# Nanobody design against a putative snRNP Sm-like protein

Target, a putative snRNP Sm-like protein: MQKPLTVLNQTINRPVIVELKAGREYRGILDGYDPHMNLVLKNAEELVNNEVVRKLDLTIVRGDNVIYISP

Starting nanobody (VHH): QLQLVESGGGLVQAGGSLRLSCTASGSPGDAGWFRQGPGKEREFVAYISDDGDYRYYADSVKGRFTISRDNAKNTLYLQMNSLKSEDTAVYYCAASDEDDAVLDVWGKGTRVTVSS

Folding the sequences together gives this model.
């Protein structure tokens, strides 16, 4: 099983899916990350129940809310 | 609704220093600074947790820039030292509205120009 930082390093400048608590999901281009899994996402979409509810051109997803990240 | 206003930008010579401020209308959560140079995309500069105990910097500014906050004043700071021409940009603060999972509140920016 790959560790989260290894996955993040492999997915820089690539699309990612980020699962958060309470069924919230973000999809976007991974622009950066830190050791606490705070993620800089570009062209991000926030999804609830598989529907896009918000678009965010650039944001940081706070790492303490992240459950998993899928390239 | 949380609002952020940056200030402190200006013209400074290379090698100089400048301190930016970001005043919030309420209590911001986690926060950061971003910048957008001429002809470039907005890029991450620095991050600070809501209590100030965790800070993280882009490689390009490590050792030269310091992010800090004064929660009694709802104000964020970016101390910029040893400025270079490539630091020329519009600087934006961003913050979460308390407990939000993302930094989705943005200021309008303050311009910094570094001349040789």
């Amino acid at each position: 099983m790959q560790k989260p930082l290894t996955v993040l390093n492999q997915t820089i400048n690539r699309p990612v899916i980020v699962e958060l608590k309470a069924g919230r999901e973000y999809r976007g281009i991974l622009d950066g990350y830190d050791p606490h899994m705070n993620l800089v996402l570009k062209n991000a979409e926030e999804l609830v129940n598989n529907e896009v509810v918000r678009k965010l051109d650039l944001t940081i997803v706070r790492g303490d809310n992240v459950i998993y990240i899928s390239p | 609704q949380l609002q952020l206003v940056e200030s402190g930008g200006g013209l400074v010579q290379a090698g100089g220093s400048l301190r930016l401020s970001c005043t919030a209308s309420g209590s911001p959560g986690d926060a950061g600074w971003f910048r957008q140079g001429p002809g470039k995309e907005r890029e991450f500069v620095a991050y600070i947790s809501d209590d100030g105990d965790y800070r993280y910097y882009a490689d390009s500014v490590k050792g030269r820039f310091t992010i800090s906050r004064d929660n009694a004043k709802n104000t964020l700071y970016l101390q910029m030292n040893s400025l270079k021409s490539e630091d020329t940009a519009v600087y934006y603060c961003a913050a979460s509205d308390e407990d939000d999972a993302v930094l989705d509140v943005w200021g309008k920016g303050t311009r910094v120009t570094v001349s040789s």

The nanobody's CDR3 loop paired backbone to backbone with target residues Thr59, Ile60 and Arg62. Its Phe34, Phe44 and Tyr47 gathered around target Ile60, while its Tyr54 and Tyr56 met the target stretch from Asp34 to His36. Numbering is sequential along each chain and follows no antibody scheme.

All structures and binding effects described here were computed, not measured.

## The aromatic face and the paired strand

Round 1 put serine in place of binder Tyr47, which had rested on target Asn38 and Ile60, and phenylalanine in place of Tyr56, which had lain against target Asp34 and Pro35. The mutant looked like a large step backward in predicted binding. No reliable complex emerged, perhaps because serine left Ile60 less covered.

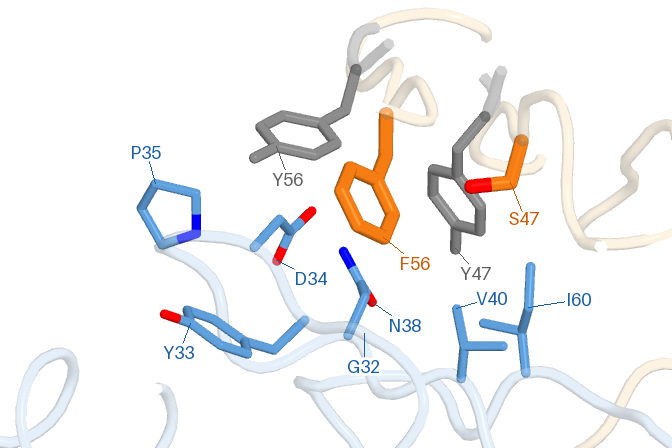
Serine in place of Tyr47 and phenylalanine in place of Tyr56 near target Asp34, Pro35 and Ile60, with old side chains gray, new ones orange and target residues blue. Only one of the repeated predictions is pictured each time, with dashes for its possible hydrogen bonds; the description keeps to bonds found in a majority of the models.

Round 2 tried methionine in place of Ser96, which had only grazed target Arg62, and isoleucine in place of Leu103, whose side chain had touched target Ile60 and Arg62. The computed call was favorable, and this design became the reference. Isoleucine kept the backbone hydrogen bonds to target Thr59 and Ile60 but left Arg62. Methionine now packed against that arginine, plausibly thanks to its longer reach, and binder Asp100 gained a salt bridge to target Arg24.

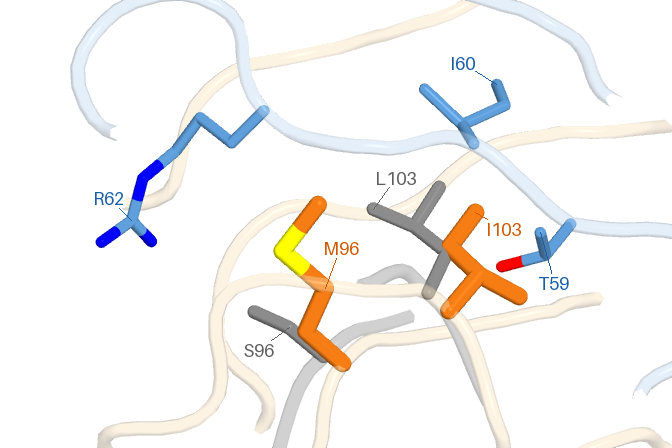
Methionine in place of Ser96 and isoleucine in place of Leu103, near target Ile60 and Arg62.

Round 3 placed valine in place of Ile103, on target Ile60, and threonine in place of Asp104, the salt-bridge partner of target Arg54. Under these swaps, the interface was predicted to become far weaker. The binder found no dependable placement; reduced packing and the lost charge were both possible causes.

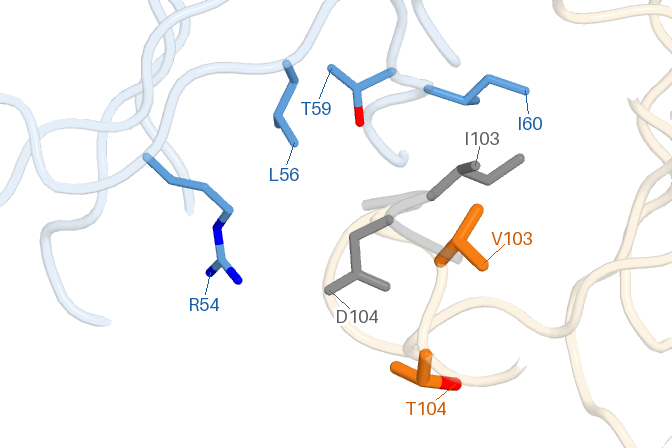
Valine in place of Ile103 and threonine in place of Asp104, near target Arg54 and Ile60.

Round 4 combined proline in place of Ala101, leucine in place of Ile103 and serine in place of Asp104. The old residues had packed against target Asn65, Ile60 and Arg54, respectively. The modelled mutant looked like an improvement and became the reference. Proline kept alanine's backbone bond to target Arg62 and added contact with Leu20 and Arg24. Leucine preserved the strand pairing, and serine hydrogen-bonded to target Arg54. Proline may also have stiffened the loop, though its contribution was not isolated.

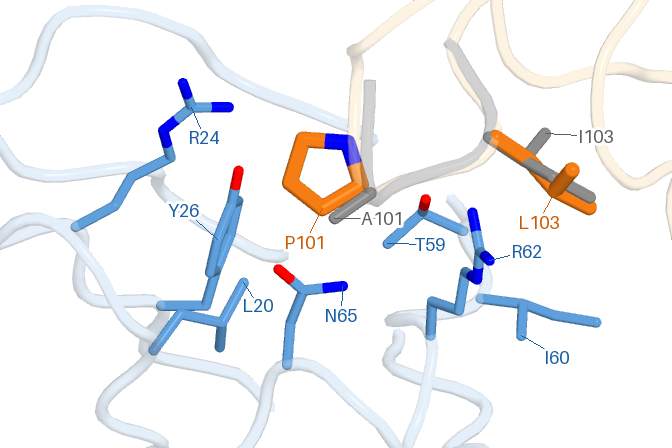
Proline in place of Ala101 and leucine in place of Ile103, near target Leu20, Arg24 and Ile60.

Round 5 introduced leucine in place of Tyr54, tyrosine in place of Pro101 and isoleucine in place of Val102. On the target, Tyr54 had hydrogen-bonded to Asp34, proline had touched Leu20, and valine had met Tyr26, Ile60 and Val61. The predicted effect on binding was strongly unfavorable. With no trustworthy complex, contacts could not show which swap mattered.

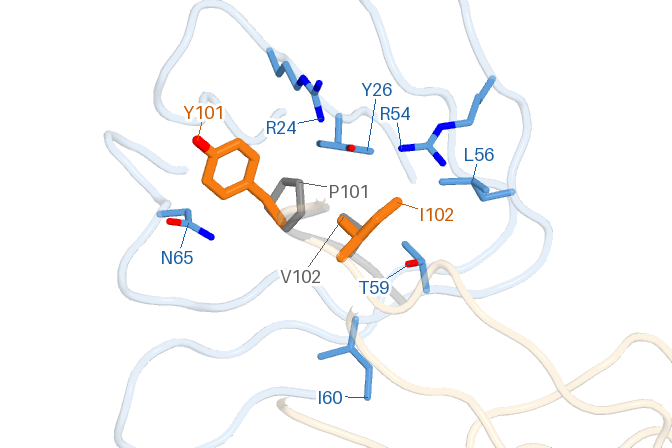
Tyrosine in place of Pro101 and isoleucine in place of Val102, near target Arg24 and Tyr26.

Round 6 put threonine in place of Asp30, glutamine in place of Pro101 and asparagine in place of Leu103. Aspartate had formed a salt bridge with target Arg62, and the others had covered target Leu20 and Ile60. The interface was expected to weaken sharply, and no convincing arrangement appeared. Polar amides probably suited those nonpolar surfaces poorly.

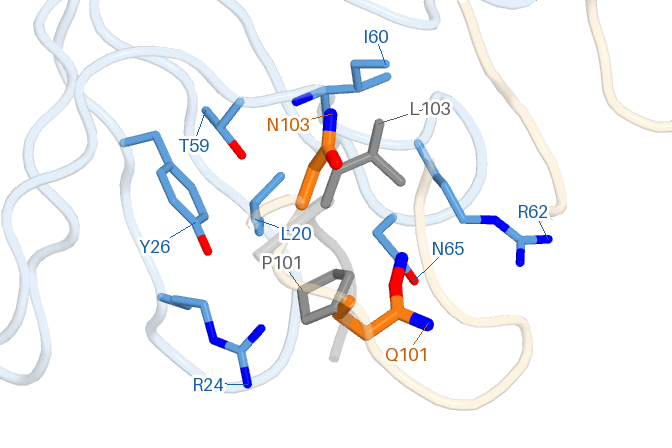
Glutamine in place of Pro101 and asparagine in place of Leu103, near target Leu20 and Ile60.

## The rim and the patch around target Asp34

Round 7 tried serine in place of Gly29 and threonine in place of Arg55, neither of which had touched the target consistently. The mutant looked like a gain in predicted binding, and both swaps were carried forward. Serine's hydroxyl offered a possible explanation, since the residue now hydrogen-bonded to target Arg62. Threonine made no steady contact, but an indirect effect remained possible.

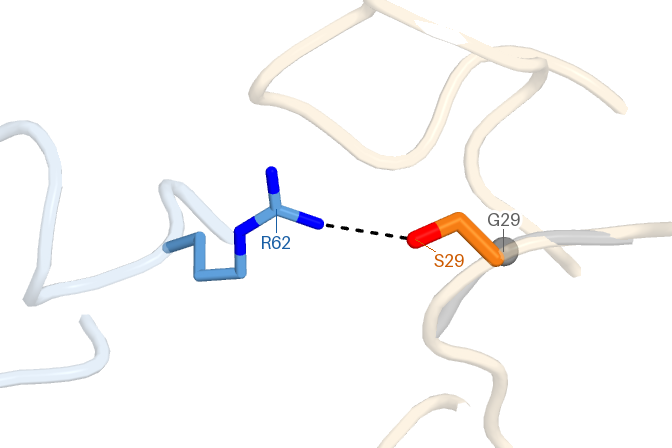
Serine in place of Gly29, near target Arg62.

Round 8 used phenylalanine in place of Tyr47, on target Asn38 and Ile60, and asparagine in place of Tyr54, on target Asp34 and His36. The computed call was strongly unfavorable. Phenylalanine kept its packing, whereas asparagine bonded to His36 and lost Asp34, suggesting that it was too short to engage both. Binder Glu41 also lost its salt bridge to target Lys42.

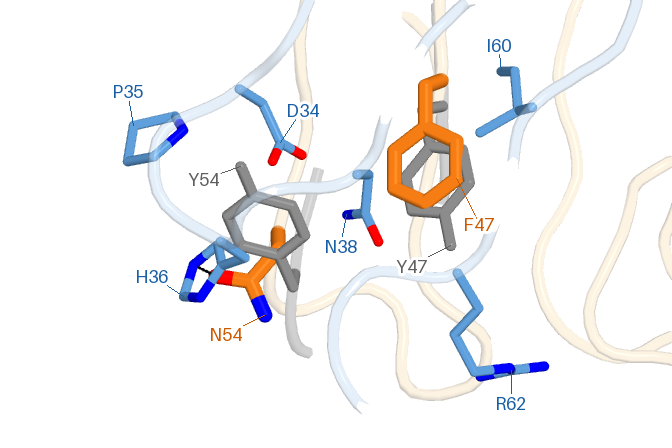
Phenylalanine in place of Tyr47 and asparagine in place of Tyr54, near target Asp34, His36 and Ile60.

Round 9 put glutamate in place of Asp97, which had no lasting target contact, and isoleucine in place of Leu103, on target Ile60. Under this pair, the modelled interface became stronger, giving a new reference. Neither position changed partners. Binder Asp100 picked up a salt bridge to target Arg24, while binder Ser29 and Asp30 released target Arg62. The same bridge had accompanied isoleucine in round 2, hinting at a loop adjustment, but the contacts did not clearly explain the gain.

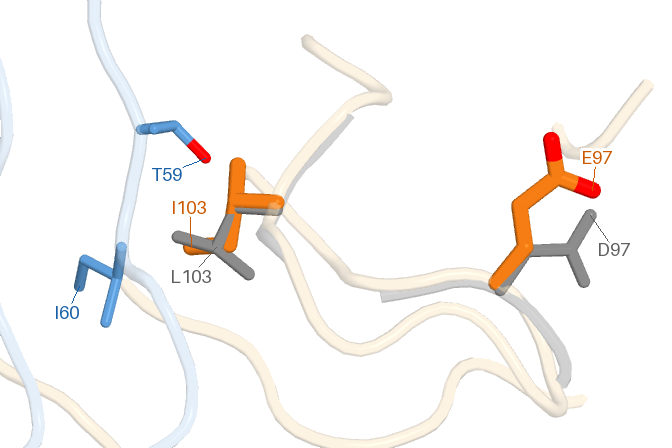
Glutamate in place of Asp97 and isoleucine in place of Leu103, with target Thr59 and Ile60.

Round 10 tested arginine in place of Tyr54 and phenylalanine in place of Tyr56, which together had covered target Asp34, Pro35 and His36. Honestly, the mutant looked like a step backward in the prediction. Arginine touched only His36, forming no salt bridge with Asp34, and phenylalanine traded target Pro35 for Tyr33. Opposite charge apparently could not replace tyrosine's ring and hydrogen bond.

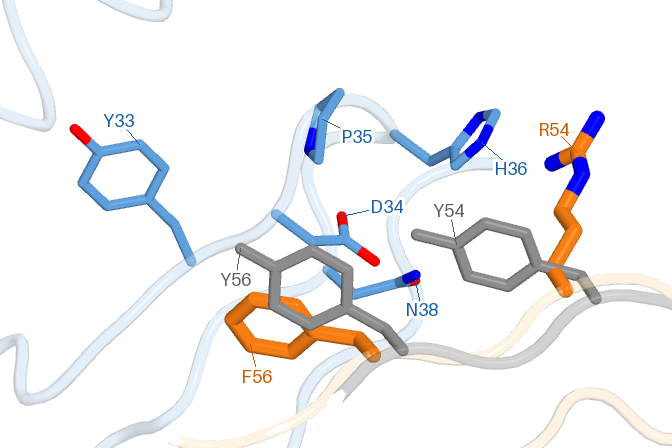
Arginine in place of Tyr54 and phenylalanine in place of Tyr56, near target Tyr33, Asp34 and His36.

## CDR3 and the flanking tyrosines

Round 11 brought isoleucine in place of Val102, on target Tyr26 and Val61, and aspartate in place of Ser104, which had skimmed target Arg54 and Leu56. The predicted effect was unfavorable. Isoleucine kept valine's partners and aspartate bridged to Arg54, but binder Pro101 left target Leu20 and Arg24 for Arg62 and Asn65. Extra bulk at position 102 may have nudged the loop.

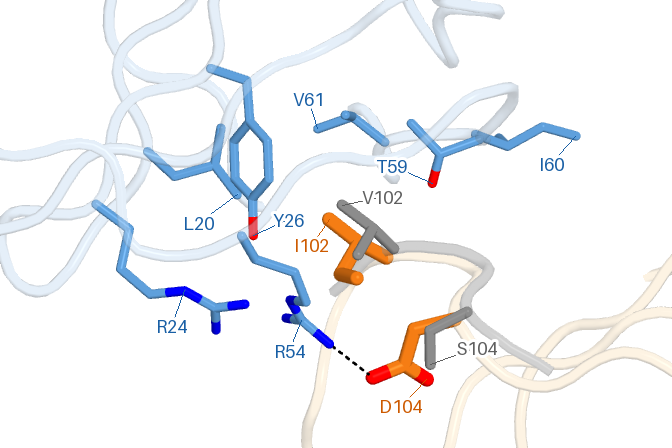
Isoleucine in place of Val102 and aspartate in place of Ser104, near target Tyr26, Arg54 and Val61.

Round 12 put glutamine in place of Pro101, on target Leu20 and Arg24, and tyrosine in place of Ser104, loosely beside target Arg54 and Leu56. Under these swaps, the computed interface became weaker. Tyrosine packed against both neighbors, and glutamine bonded to target Asn65. However, both position 101 and binder Asp100 lost target Arg24, which may have outweighed the additions.

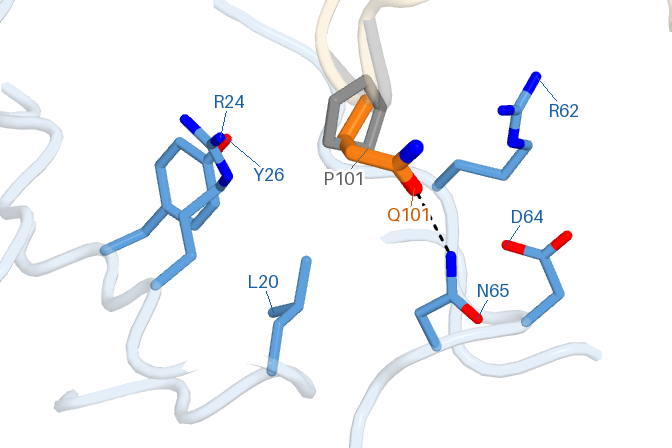
Glutamine in place of Pro101, near target Leu20, Arg24 and Asn65.

Round 13 tried valine in place of Tyr54, the partner of target Asp34 and His36, and threonine in place of Val102, on target Tyr26 and Val61. The modelled mutant looked like a major setback. Threonine added target Leu56 and a hydrogen bond to Arg54, but valine reached only His36. Losing Asp34 was again a likely cost.

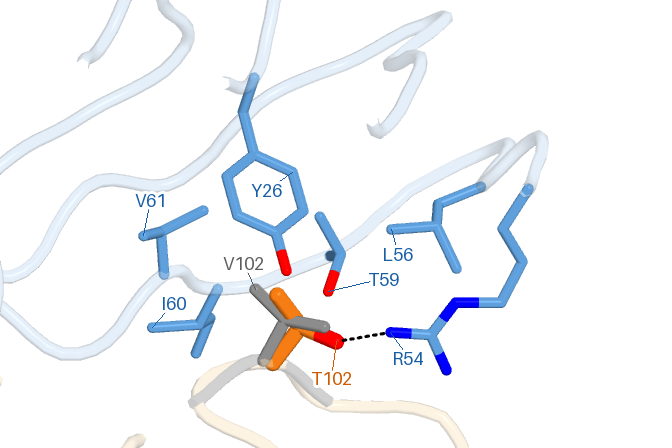
Threonine in place of Val102, near target Tyr26, Arg54 and Leu56.

Round 14 paired glutamine in place of Met96, on target Ile60 and Arg62, with glutamate in place of Pro101, on target Leu20 and Arg24. The call on predicted binding was strongly unfavorable. Glutamine held no stable contact, and glutamate gained target Asn65 but lost Leu20 and the backbone bond to Arg62. Both sites seemed to prefer nonpolar packing.

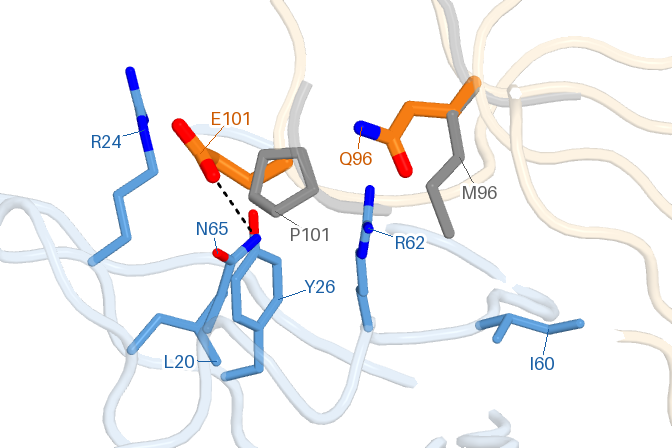
Glutamine in place of Met96 and glutamate in place of Pro101, near target Arg24, Arg62 and Asn65.

Round 15 introduced aspartate in place of Tyr56, glycine in place of Met96 and isoleucine in place of Val102. Their target partners had included Asp34, Ile60 and Tyr26, respectively. The interface was predicted to become far weaker, with no well-defined complex. Aspartate may have repelled target Asp34, while glycine offered no side chain to pack.

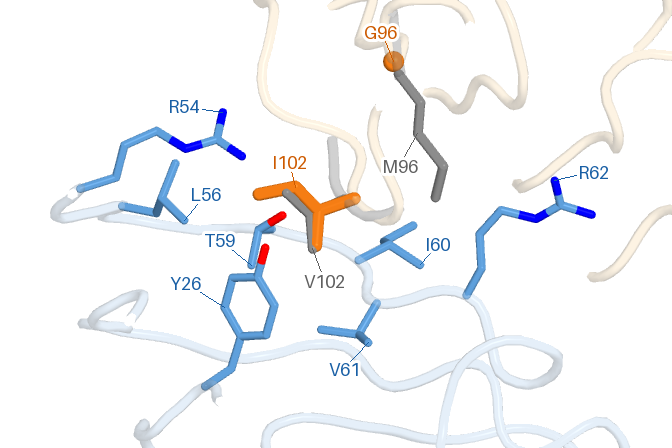
Glycine in place of Met96 and isoleucine in place of Val102, near target Tyr26, Ile60 and Arg62.

Round 16 put methionine in place of Tyr47, tyrosine in place of Pro101 and asparagine in place of Ile103. Proline had touched target Leu20 and Arg24, and the other two had flanked target Ile60. The computed verdict was strongly unfavorable. No credible binding geometry remained, possibly because the cover over Ile60 was disturbed.

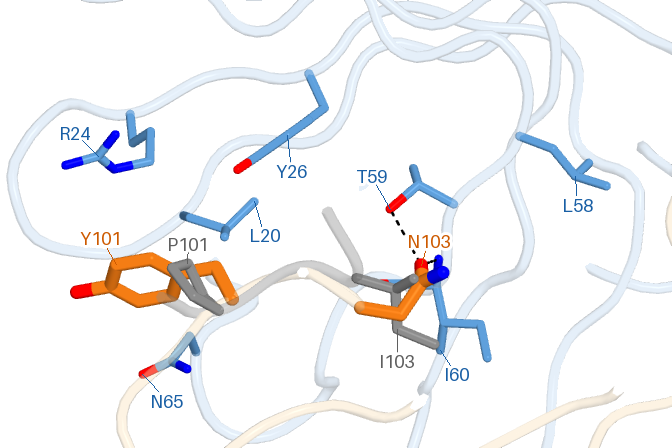
Tyrosine in place of Pro101 and asparagine in place of Ile103, near target Leu20, Arg24 and Ile60.

## The whole interface

The reference from round 9 was the best design overall, with predicted binding far better than the start. It differed from the starting nanobody by carrying Ser29, Thr55, Met96, Glu97, Pro101, Ile103 and Ser104.

Final nanobody: QLQLVESGGGLVQAGGSLRLSCTASGSPSDAGWFRQGPGKEREFVAYISDDGDYTYYADSVKGRFTISRDNAKNTLYLQMNSLKSEDTAVYYCAAMEEDDPVISVWGKGTRVTVSS

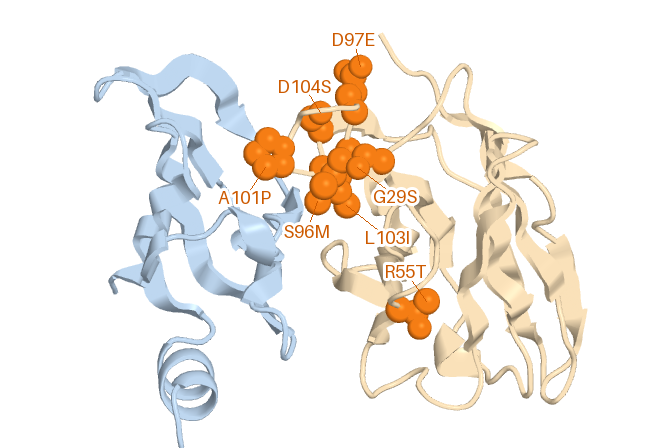
The final complex, with the target pale blue, the binder pale orange and side chains that differ from the start as orange spheres.

The predictions favored a binder that paired its CDR3 backbone with the target strand and covered the nonpolar surface alongside. That meant methionine at 96, proline at 101, valine at 102, and isoleucine or leucine at 103. Binder Phe34, Phe44, Tyr47 and Trp106 supplied aromatic cover for target Leu58 and Ile60, although only Tyr47 was varied. The predictions also favored tyrosines at 54 and 56 against target Asp34, and the best design held Asp100 between target Arg24 and Arg54.

They disfavored designs that replaced Tyr54, put polar or bulky residues at 101, departed from valine at 102, or used glutamine or glycine at 96. An added salt bridge or hydrogen bond did not ensure a predicted gain. Because every round combined swaps, these preferences for individual positions remained inferences.